The target is a RidA family protein from Actinomycetota.

Target sequence: MYLSGRTATDGDTDVLVGLGDIKAQTKQVLINLLAALELAGGTIDDIVRMRVYVTPPFSKELFAKIHEVRAEFFNKAHYPASTLVVVYQLAREGAMIEIDADAVIAQK

Starting antibody Fv, with VH and VL each numbered sequentially: VH: QVQLVQSGAEVKKPGASVKLSCKASGYDFTKYRMNWVRQAPGQGLEWIGRINPKNGETSYAQKFQGRATLTADESTSTAYMELSSLRSEDTAVYFCARWYSSSDYTTRAYWGQGTLVTVSS VL: DIQMTQSPSSLSASVGDRVTITCRASQSNRHLLNWYQQKPGKAPKLLIYALSDLASGVPSRFSGSGSGTDFTLTISSLQPEDFATYYCQQDGVLSSTFGQGTKVEIK

Modelled complex:
């Protein structure tokens, strides 16, 4: 299963959550991925790879904040492969982070 | 201001059905799912199910599948919960609630005042 | 359905005590975990949403933590208004489950 890129938008209202707040945006992005996984019969443990896209400015402190949030969601023993890149801009106005993911979900 | 106003207390005999209402105001009724939760005297919270008022989609806790029926009337902004084949164990306060979800960025939860349903012979 | 098990089922504490309540989920790494406070005769009040975020108006003495299947609500210094019953909640798109509750009483 391929999970398309998600920003920190509310899935119903299409409103960005956590403007200017990288931790709030990261959390909302992960919540959106969880919702998609649940609908497909999967869990967060089924994610095998993430790609993380962030906008400038990027710093060691920003990375640490993103990681703190991800650590709340993922089992340390099964942390997915992850690539983080800084991109010039994301398509959603005000978005500081976008994450896409690949998941392996057992057939039911 | 969001407000959920529930119907009044009910007294029922075993084997009967009850249909409770929850009138919503202060928000777009079709944009948020409505949850139903019960609490037996001295007991904990028990989720019954939820409905999406926009399209009528429902989900139920396994315990209530087949006995609970959730409906919504968009024109009156009112959600309904019907519970059939009542038993004494169904005596509880029943709440409707619109709470935080992954698709709602607000951190508030809104609960109705609760409706007491008493099931006795 | 995911089951949520709280521990302890009740506790007695004094004002100023640090209180810790745990919640265990039957499946790991699944859905949002929230915490509610309920006082007798009242609807539940949201305290913590999405693992660790304080709900609006909730004092900073409340905190949530955990991951996988094990989650914790901590009250750093118990106040008189905190004597209540606390519930964890797993909330997903398809279903929701509450823990059985933890009653915090005056010692």

Every structure and every effect on binding described here is a computed prediction, not a measurement.

## Mutant 1

VH p.Lys31Asp + p.Ser102Pro replaces two weakly engaged residues: Lys31 in CDR-H1 grazes target Asp12, and Ser102 in CDR-H3 grazes target Gln28. The pair is predicted to be beneficial and becomes the baseline.

Pro102 packs against target Asp10, Val17 and Gln28, while Asp31 only brushes target Asp12 and Thr13. VL His31 also gains contacts with target Ile44 and the Phe73 backbone. Proline may add packing surface and stiffen the loop, but this mutant alone cannot separate the substitutions.

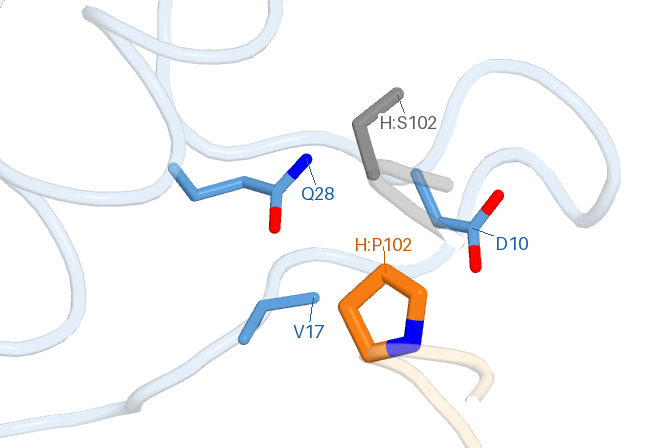
VH p.Ser102Pro near target Asp10, Val17 and Gln28 (blue), with the old side chain (gray) overlaid on the pose of the new one (orange). These views use one predicted model apiece and draw its polar contacts as dashes; a bond that most other predictions lack is treated as absent in the text.

## Mutant 2

VL p.Leu94Phe alters a CDR-L3 residue that rests against target Glu38 and Leu39 and hydrogen-bonds to Glu38 through its backbone. The mutant ranks lower and is dropped. Phenylalanine keeps these contacts, so they do not explain the result; its ring may simply fit less comfortably.

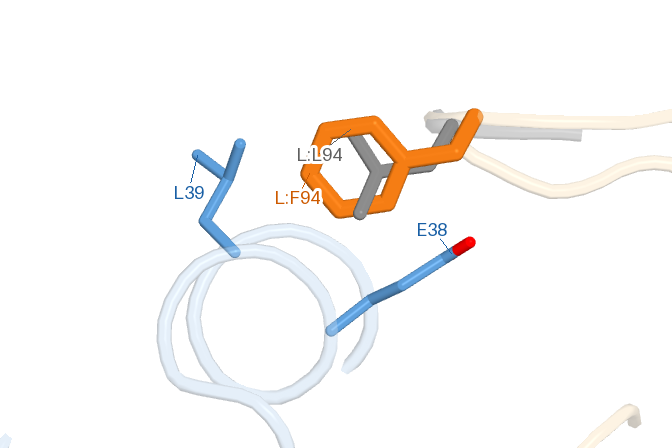
VL p.Leu94Phe beside target Glu38 and Leu39.

## Mutant 3

VL p.Gly92Tyr adds a side chain where CDR-L3 only skims target Glu38. Predicted affinity falls, and glycine stays. Tyrosine packs against Glu38, but VL Leu94 stops doing so, and VL His31 loses its contacts with target Ile44 and the Phe73 backbone. The ring probably displaces its neighbors.

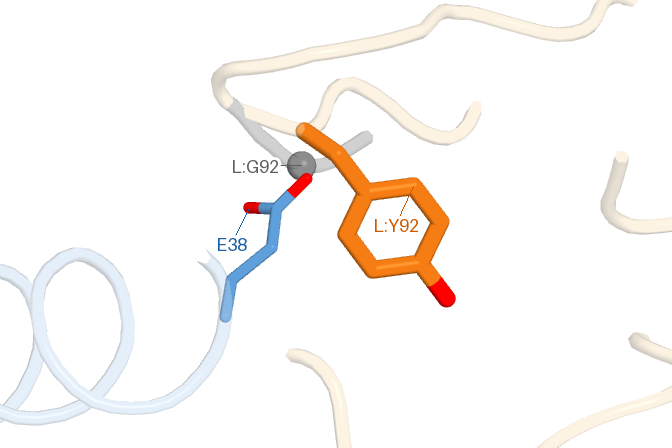
VL p.Gly92Tyr beside target Glu38.

## Mutant 4

VH p.Asp31Lys reverts the residue that brushes target Asp12 and Thr13. The reversion is predicted to be neutral, and the baseline keeps Asp31. Lysine makes the same faint contacts, although VH Ser103 loses a backbone hydrogen bond to target Asp10. Charge seems unimportant here, which points to Pro102 as the source of the earlier gain.

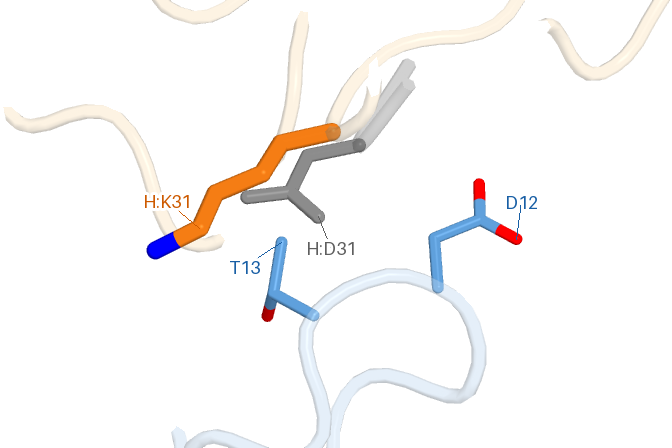
VH p.Asp31Lys near target Asp12 and Thr13.

## Mutant 5

VH p.Pro102Leu removes the ring lying against target Asp10, Val17 and Gln28. This is a poorer predicted binder, so proline remains. Leucine packs only against Val17, and VH Ser103 loses hydrogen bonds to target Asp10 and Thr13. Proline likely supplies a loop shape that hydrophobicity alone cannot.

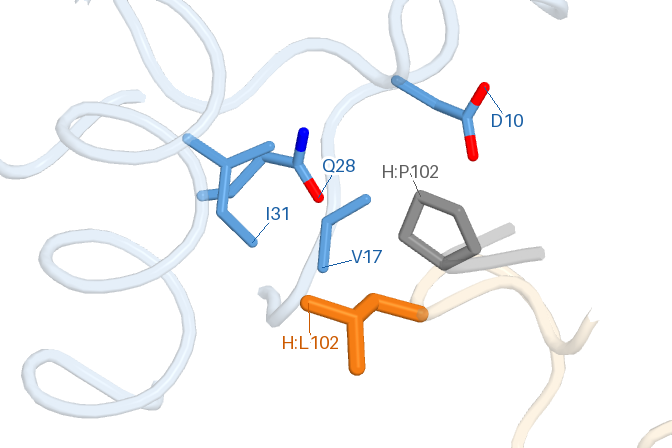
VH p.Pro102Leu with target Asp10, Val17, Gln28 and Ile31.

## Mutant 6

VH p.Arg33Trp + VL p.Asp53Pro changes two charged residues: Arg33 in CDR-H1 forms a salt bridge with target Asp12, and Asp53 in CDR-L2 with target Lys27. The pair is predicted to be strongly deleterious and is discarded.

The binder cannot be placed reliably, so its new contacts are unknown. Neither replacement can form a salt bridge, and proline may distort its loop; either substitution could be responsible.

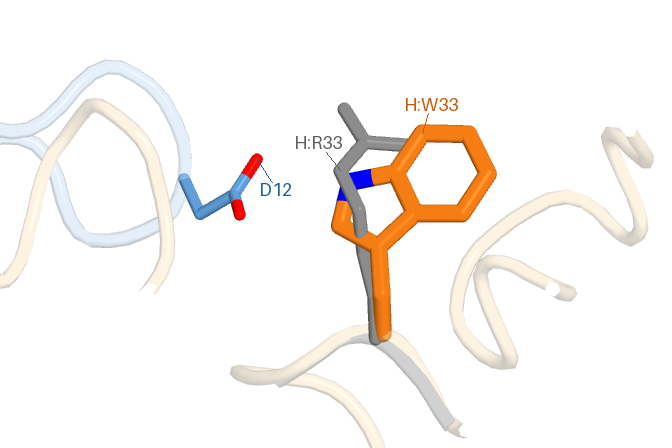
VH p.Arg33Trp near target Asp12, with the mutant overlaid on the baseline pose.

## Mutant 7

VL p.Leu32Phe enlarges a CDR-L1 side chain that sits against Ile31 on a target helix. The substitution is computed to be unfavorable and is not kept. Phenylalanine meets target Leu34 and Ala35 instead, while VL Ser28 and His31 lose contacts. The larger ring seems to shift the loop.

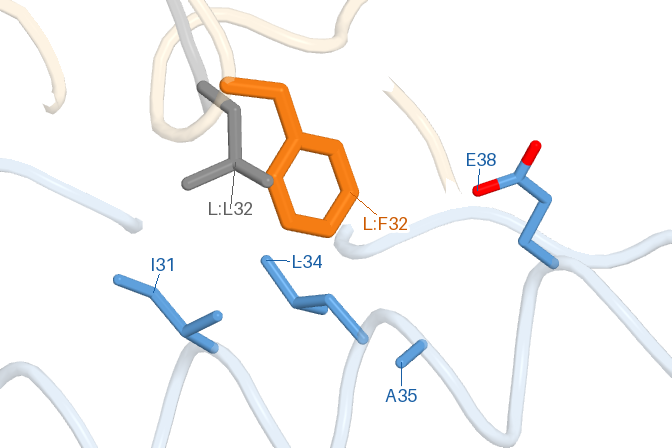
VL p.Leu32Phe with target Ile31, Leu34, Ala35 and Glu38.

## Mutant 8

VL p.Ser28Thr adds a methyl group to a CDR-L1 residue hydrogen-bonded to target Asp45. Predicted affinity hardly moves, and serine stays. Threonine only grazes target Thr43 and Asp45, and VL His31 loses contacts with target Ile44 and Phe73. These interactions appear dispensable, so their loss probably does not fully explain mutants 3 and 7.

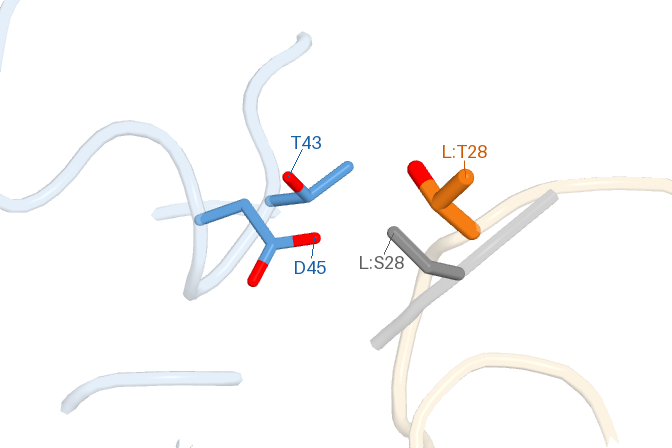
VL p.Ser28Thr near target Thr43 and Asp45.

## Mutant 9

VL p.Leu32His puts a polar ring in place of the leucine against target Ile31. It ranks lower, leaving the baseline unchanged. Histidine makes only glancing contact with target Ile31 and Glu38. Both rings tried here give up the packing on Ile31, suggesting that this nonpolar spot prefers an aliphatic partner.

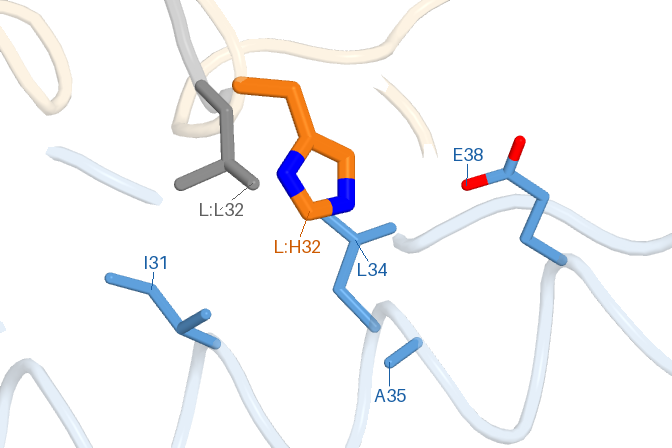
VL p.Leu32His with target Ile31, Leu34, Ala35 and Glu38.

## Mutant 10

In VH p.Tyr32His + VL p.Ser52Asn, the CDR-H1 tyrosine has no consistent target contact, and the CDR-L2 serine hydrogen-bonds to target Glu72. Predicted affinity rises, and both substitutions enter the baseline.

His32 brushes target Thr13, and Asn52 hydrogen-bonds to target Lys27 as well as Glu72. An amide, being both donor and acceptor, may suit this oppositely charged pair, but the gain cannot be assigned to either substitution.

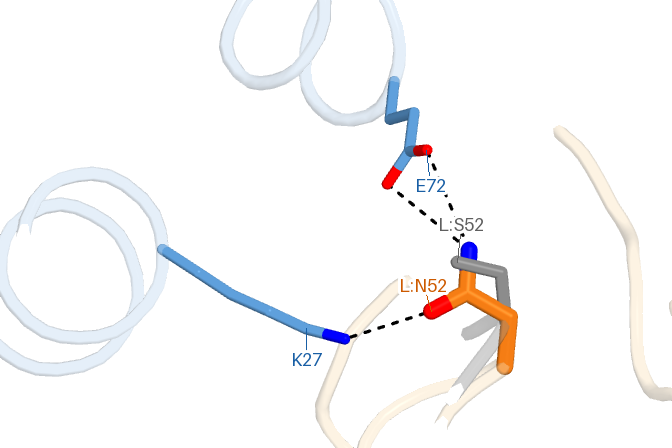
VL p.Ser52Asn with target Lys27 and Glu72.

## Mutant 11

VL p.Leu94Asn makes the side chain against target Glu38 and Leu39 polar. The mutant ranks about level with the baseline, which keeps leucine. Asparagine scarcely reaches either residue, so close packing here seems optional. The penalty for phenylalanine therefore more likely reflects its bulk.

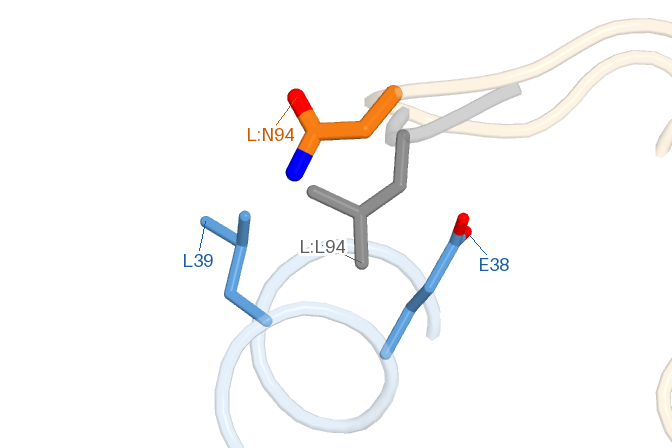
VL p.Leu94Asn beside target Glu38 and Leu39.

## Mutant 12

VH p.Ser103Gly + VL p.Asn52Ser shrinks two polar residues. Ser103 in CDR-H3 hydrogen-bonds to target Asp10 and Thr13 and packs against Asp10 and Val15; Asn52 bonds to target Lys27 and Glu72. The combination is computed to be unfavorable and is dropped.

Gly103 retains only the backbone bond to Asp10, whereas Ser52 reaches both partners, so that bridge does not require asparagine. Losing the Ser103 side chain is the likelier cause, though it is not tested alone.

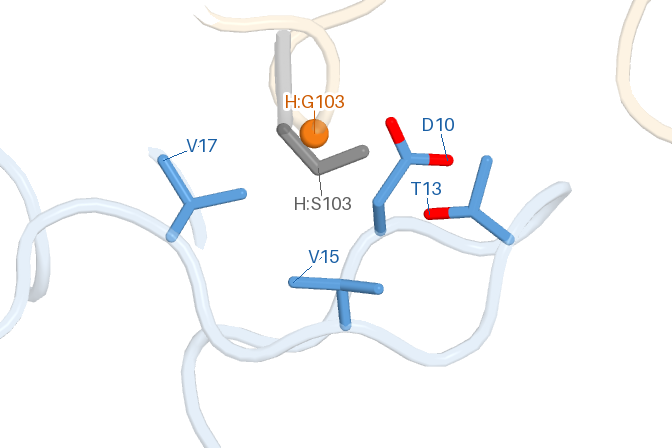
VH p.Ser103Gly with target Asp10, Thr13, Val15 and Val17.

## Mutant 13

VH p.Pro102Leu + VL p.His31Trp replaces the proline against target Asp10, Val17 and Gln28, and the CDR-L1 histidine now against target Glu72 and Phe73. Predicted affinity falls sharply, and neither is kept.

Leu102 makes only faint contacts, and Trp31 packs against Phe73 alone. Leucine by itself costs less in mutant 5, so the bulky tryptophan may add to the damage, although the baselines differ.

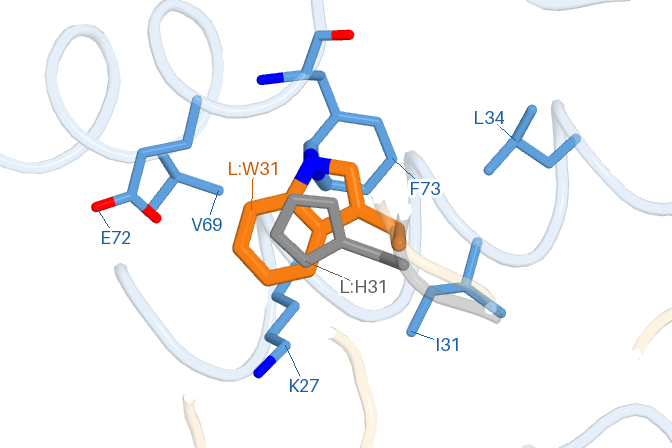
VL p.His31Trp with target Lys27, Ile31, Leu34, Val69, Glu72 and Phe73.

## Mutant 14

VH p.Ser101Tyr + VL p.Asp53Val changes a CDR-H3 serine hydrogen-bonded to target Asp10 and the aspartate paired with target Lys27. The result is a far poorer predicted binder and is discarded.

Tyr101 merely grazes Asp10, Val53 touches Lys27 without a complementary charge, and VH Pro102 loses its packing against target Gln28. Both mutants lacking Asp53 fare very badly, suggesting that its salt bridge matters, but each carries a second substitution.

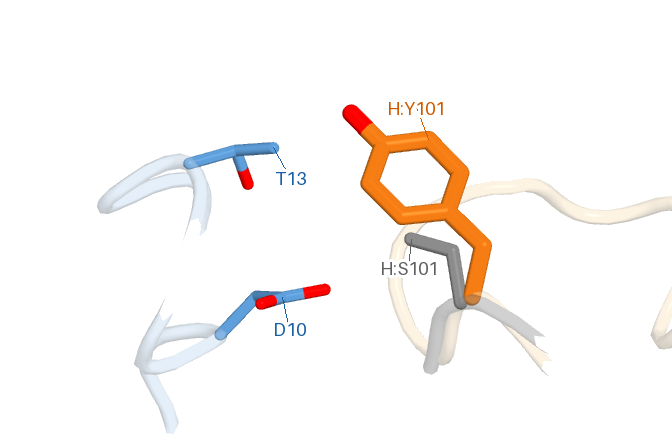
VH p.Ser101Tyr near target Asp10 and Thr13.

## Mutant 15

VH p.Thr107Ile alters a CDR-H3 residue with no persistent target contact. It ranks higher and joins the baseline. Isoleucine has no such contact either, so the interface offers no explanation; an indirect effect on loop shape is possible.

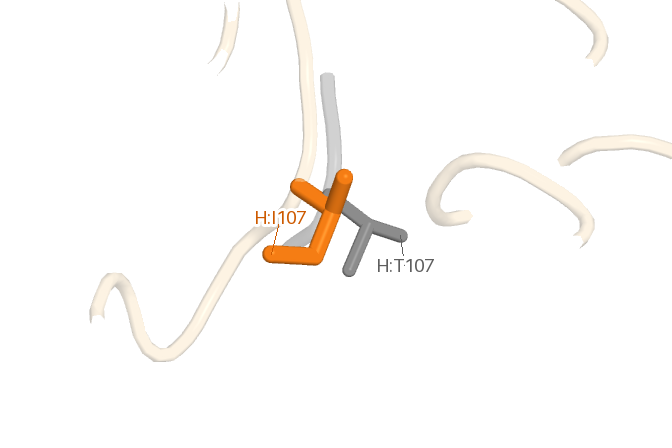
VH p.Thr107Ile, with no target residue close enough to show.

## Mutant 16

VH p.Asp28Thr + p.Glu57Gly removes acidic side chains from CDR-H1 and CDR-H2, neither in regular contact with the target. The pair is predicted to be neutral and is not carried forward. The replacements also stay clear of the target, which probably explains the indifference.

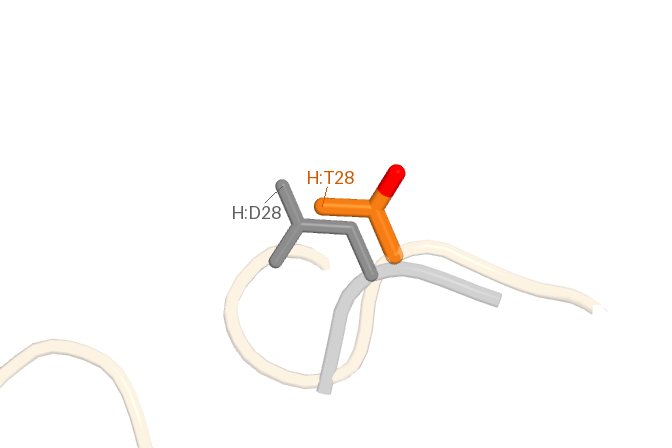
VH p.Asp28Thr, with no target residue near enough to draw.

## The resulting design

Mutant 15 is the best design and a far better predicted binder than the start. It carries VH p.Lys31Asp + p.Tyr32His + p.Ser102Pro + p.Thr107Ile and VL p.Ser52Asn.

Final sequence: VH: QVQLVQSGAEVKKPGASVKLSCKASGYDFTDHRMNWVRQAPGQGLEWIGRINPKNGETSYAQKFQGRATLTADESTSTAYMELSSLRSEDTAVYFCARWYSPSDYTIRAYWGQGTLVTVSS VL: DIQMTQSPSSLSASVGDRVTITCRASQSNRHLLNWYQQKPGKAPKLLIYALNDLASGVPSRFSGSGSGTDFTLTISSLQPEDFATYYCQQDGVLSSTFGQGTKVEIK

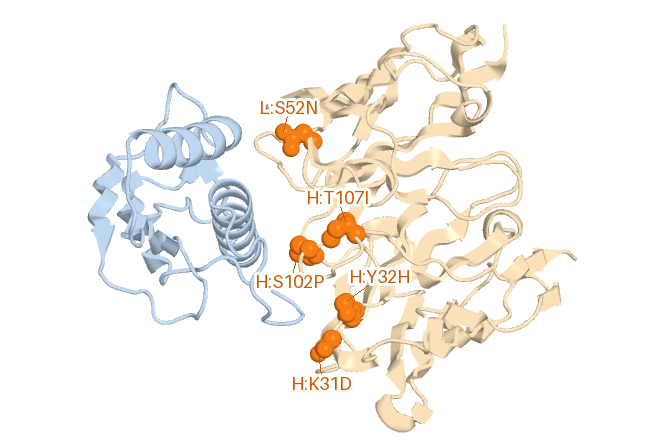
The final complex, with the target pale blue, the binder pale orange and the substituted side chains as orange spheres.

## What the predictions favor

Along the target loop from Asp10 to Val17, the predictions favor proline at VH 102 flanked by small hydrogen-bonding residues, Ser101 and Ser103, with VH Arg33 opposite target Asp12. On the target helices, they favor aliphatic VL Leu32 against Ile31, acidic VL Asp53 against Lys27, and a small polar residue at VL 52. VL His31 rests on target Phe73, while VL Val93 and Leu94 cover target Glu38 and Leu39. Away from the interface, isoleucine is preferred to threonine at VH 107.

The predictions disfavor aromatic rings at VL 32, 92 and 94, and leucine at VH 102. They also argue against removing the salt bridges, replacing VH Ser101 or Ser103, or enlarging VL His31, though that evidence comes only from paired substitutions.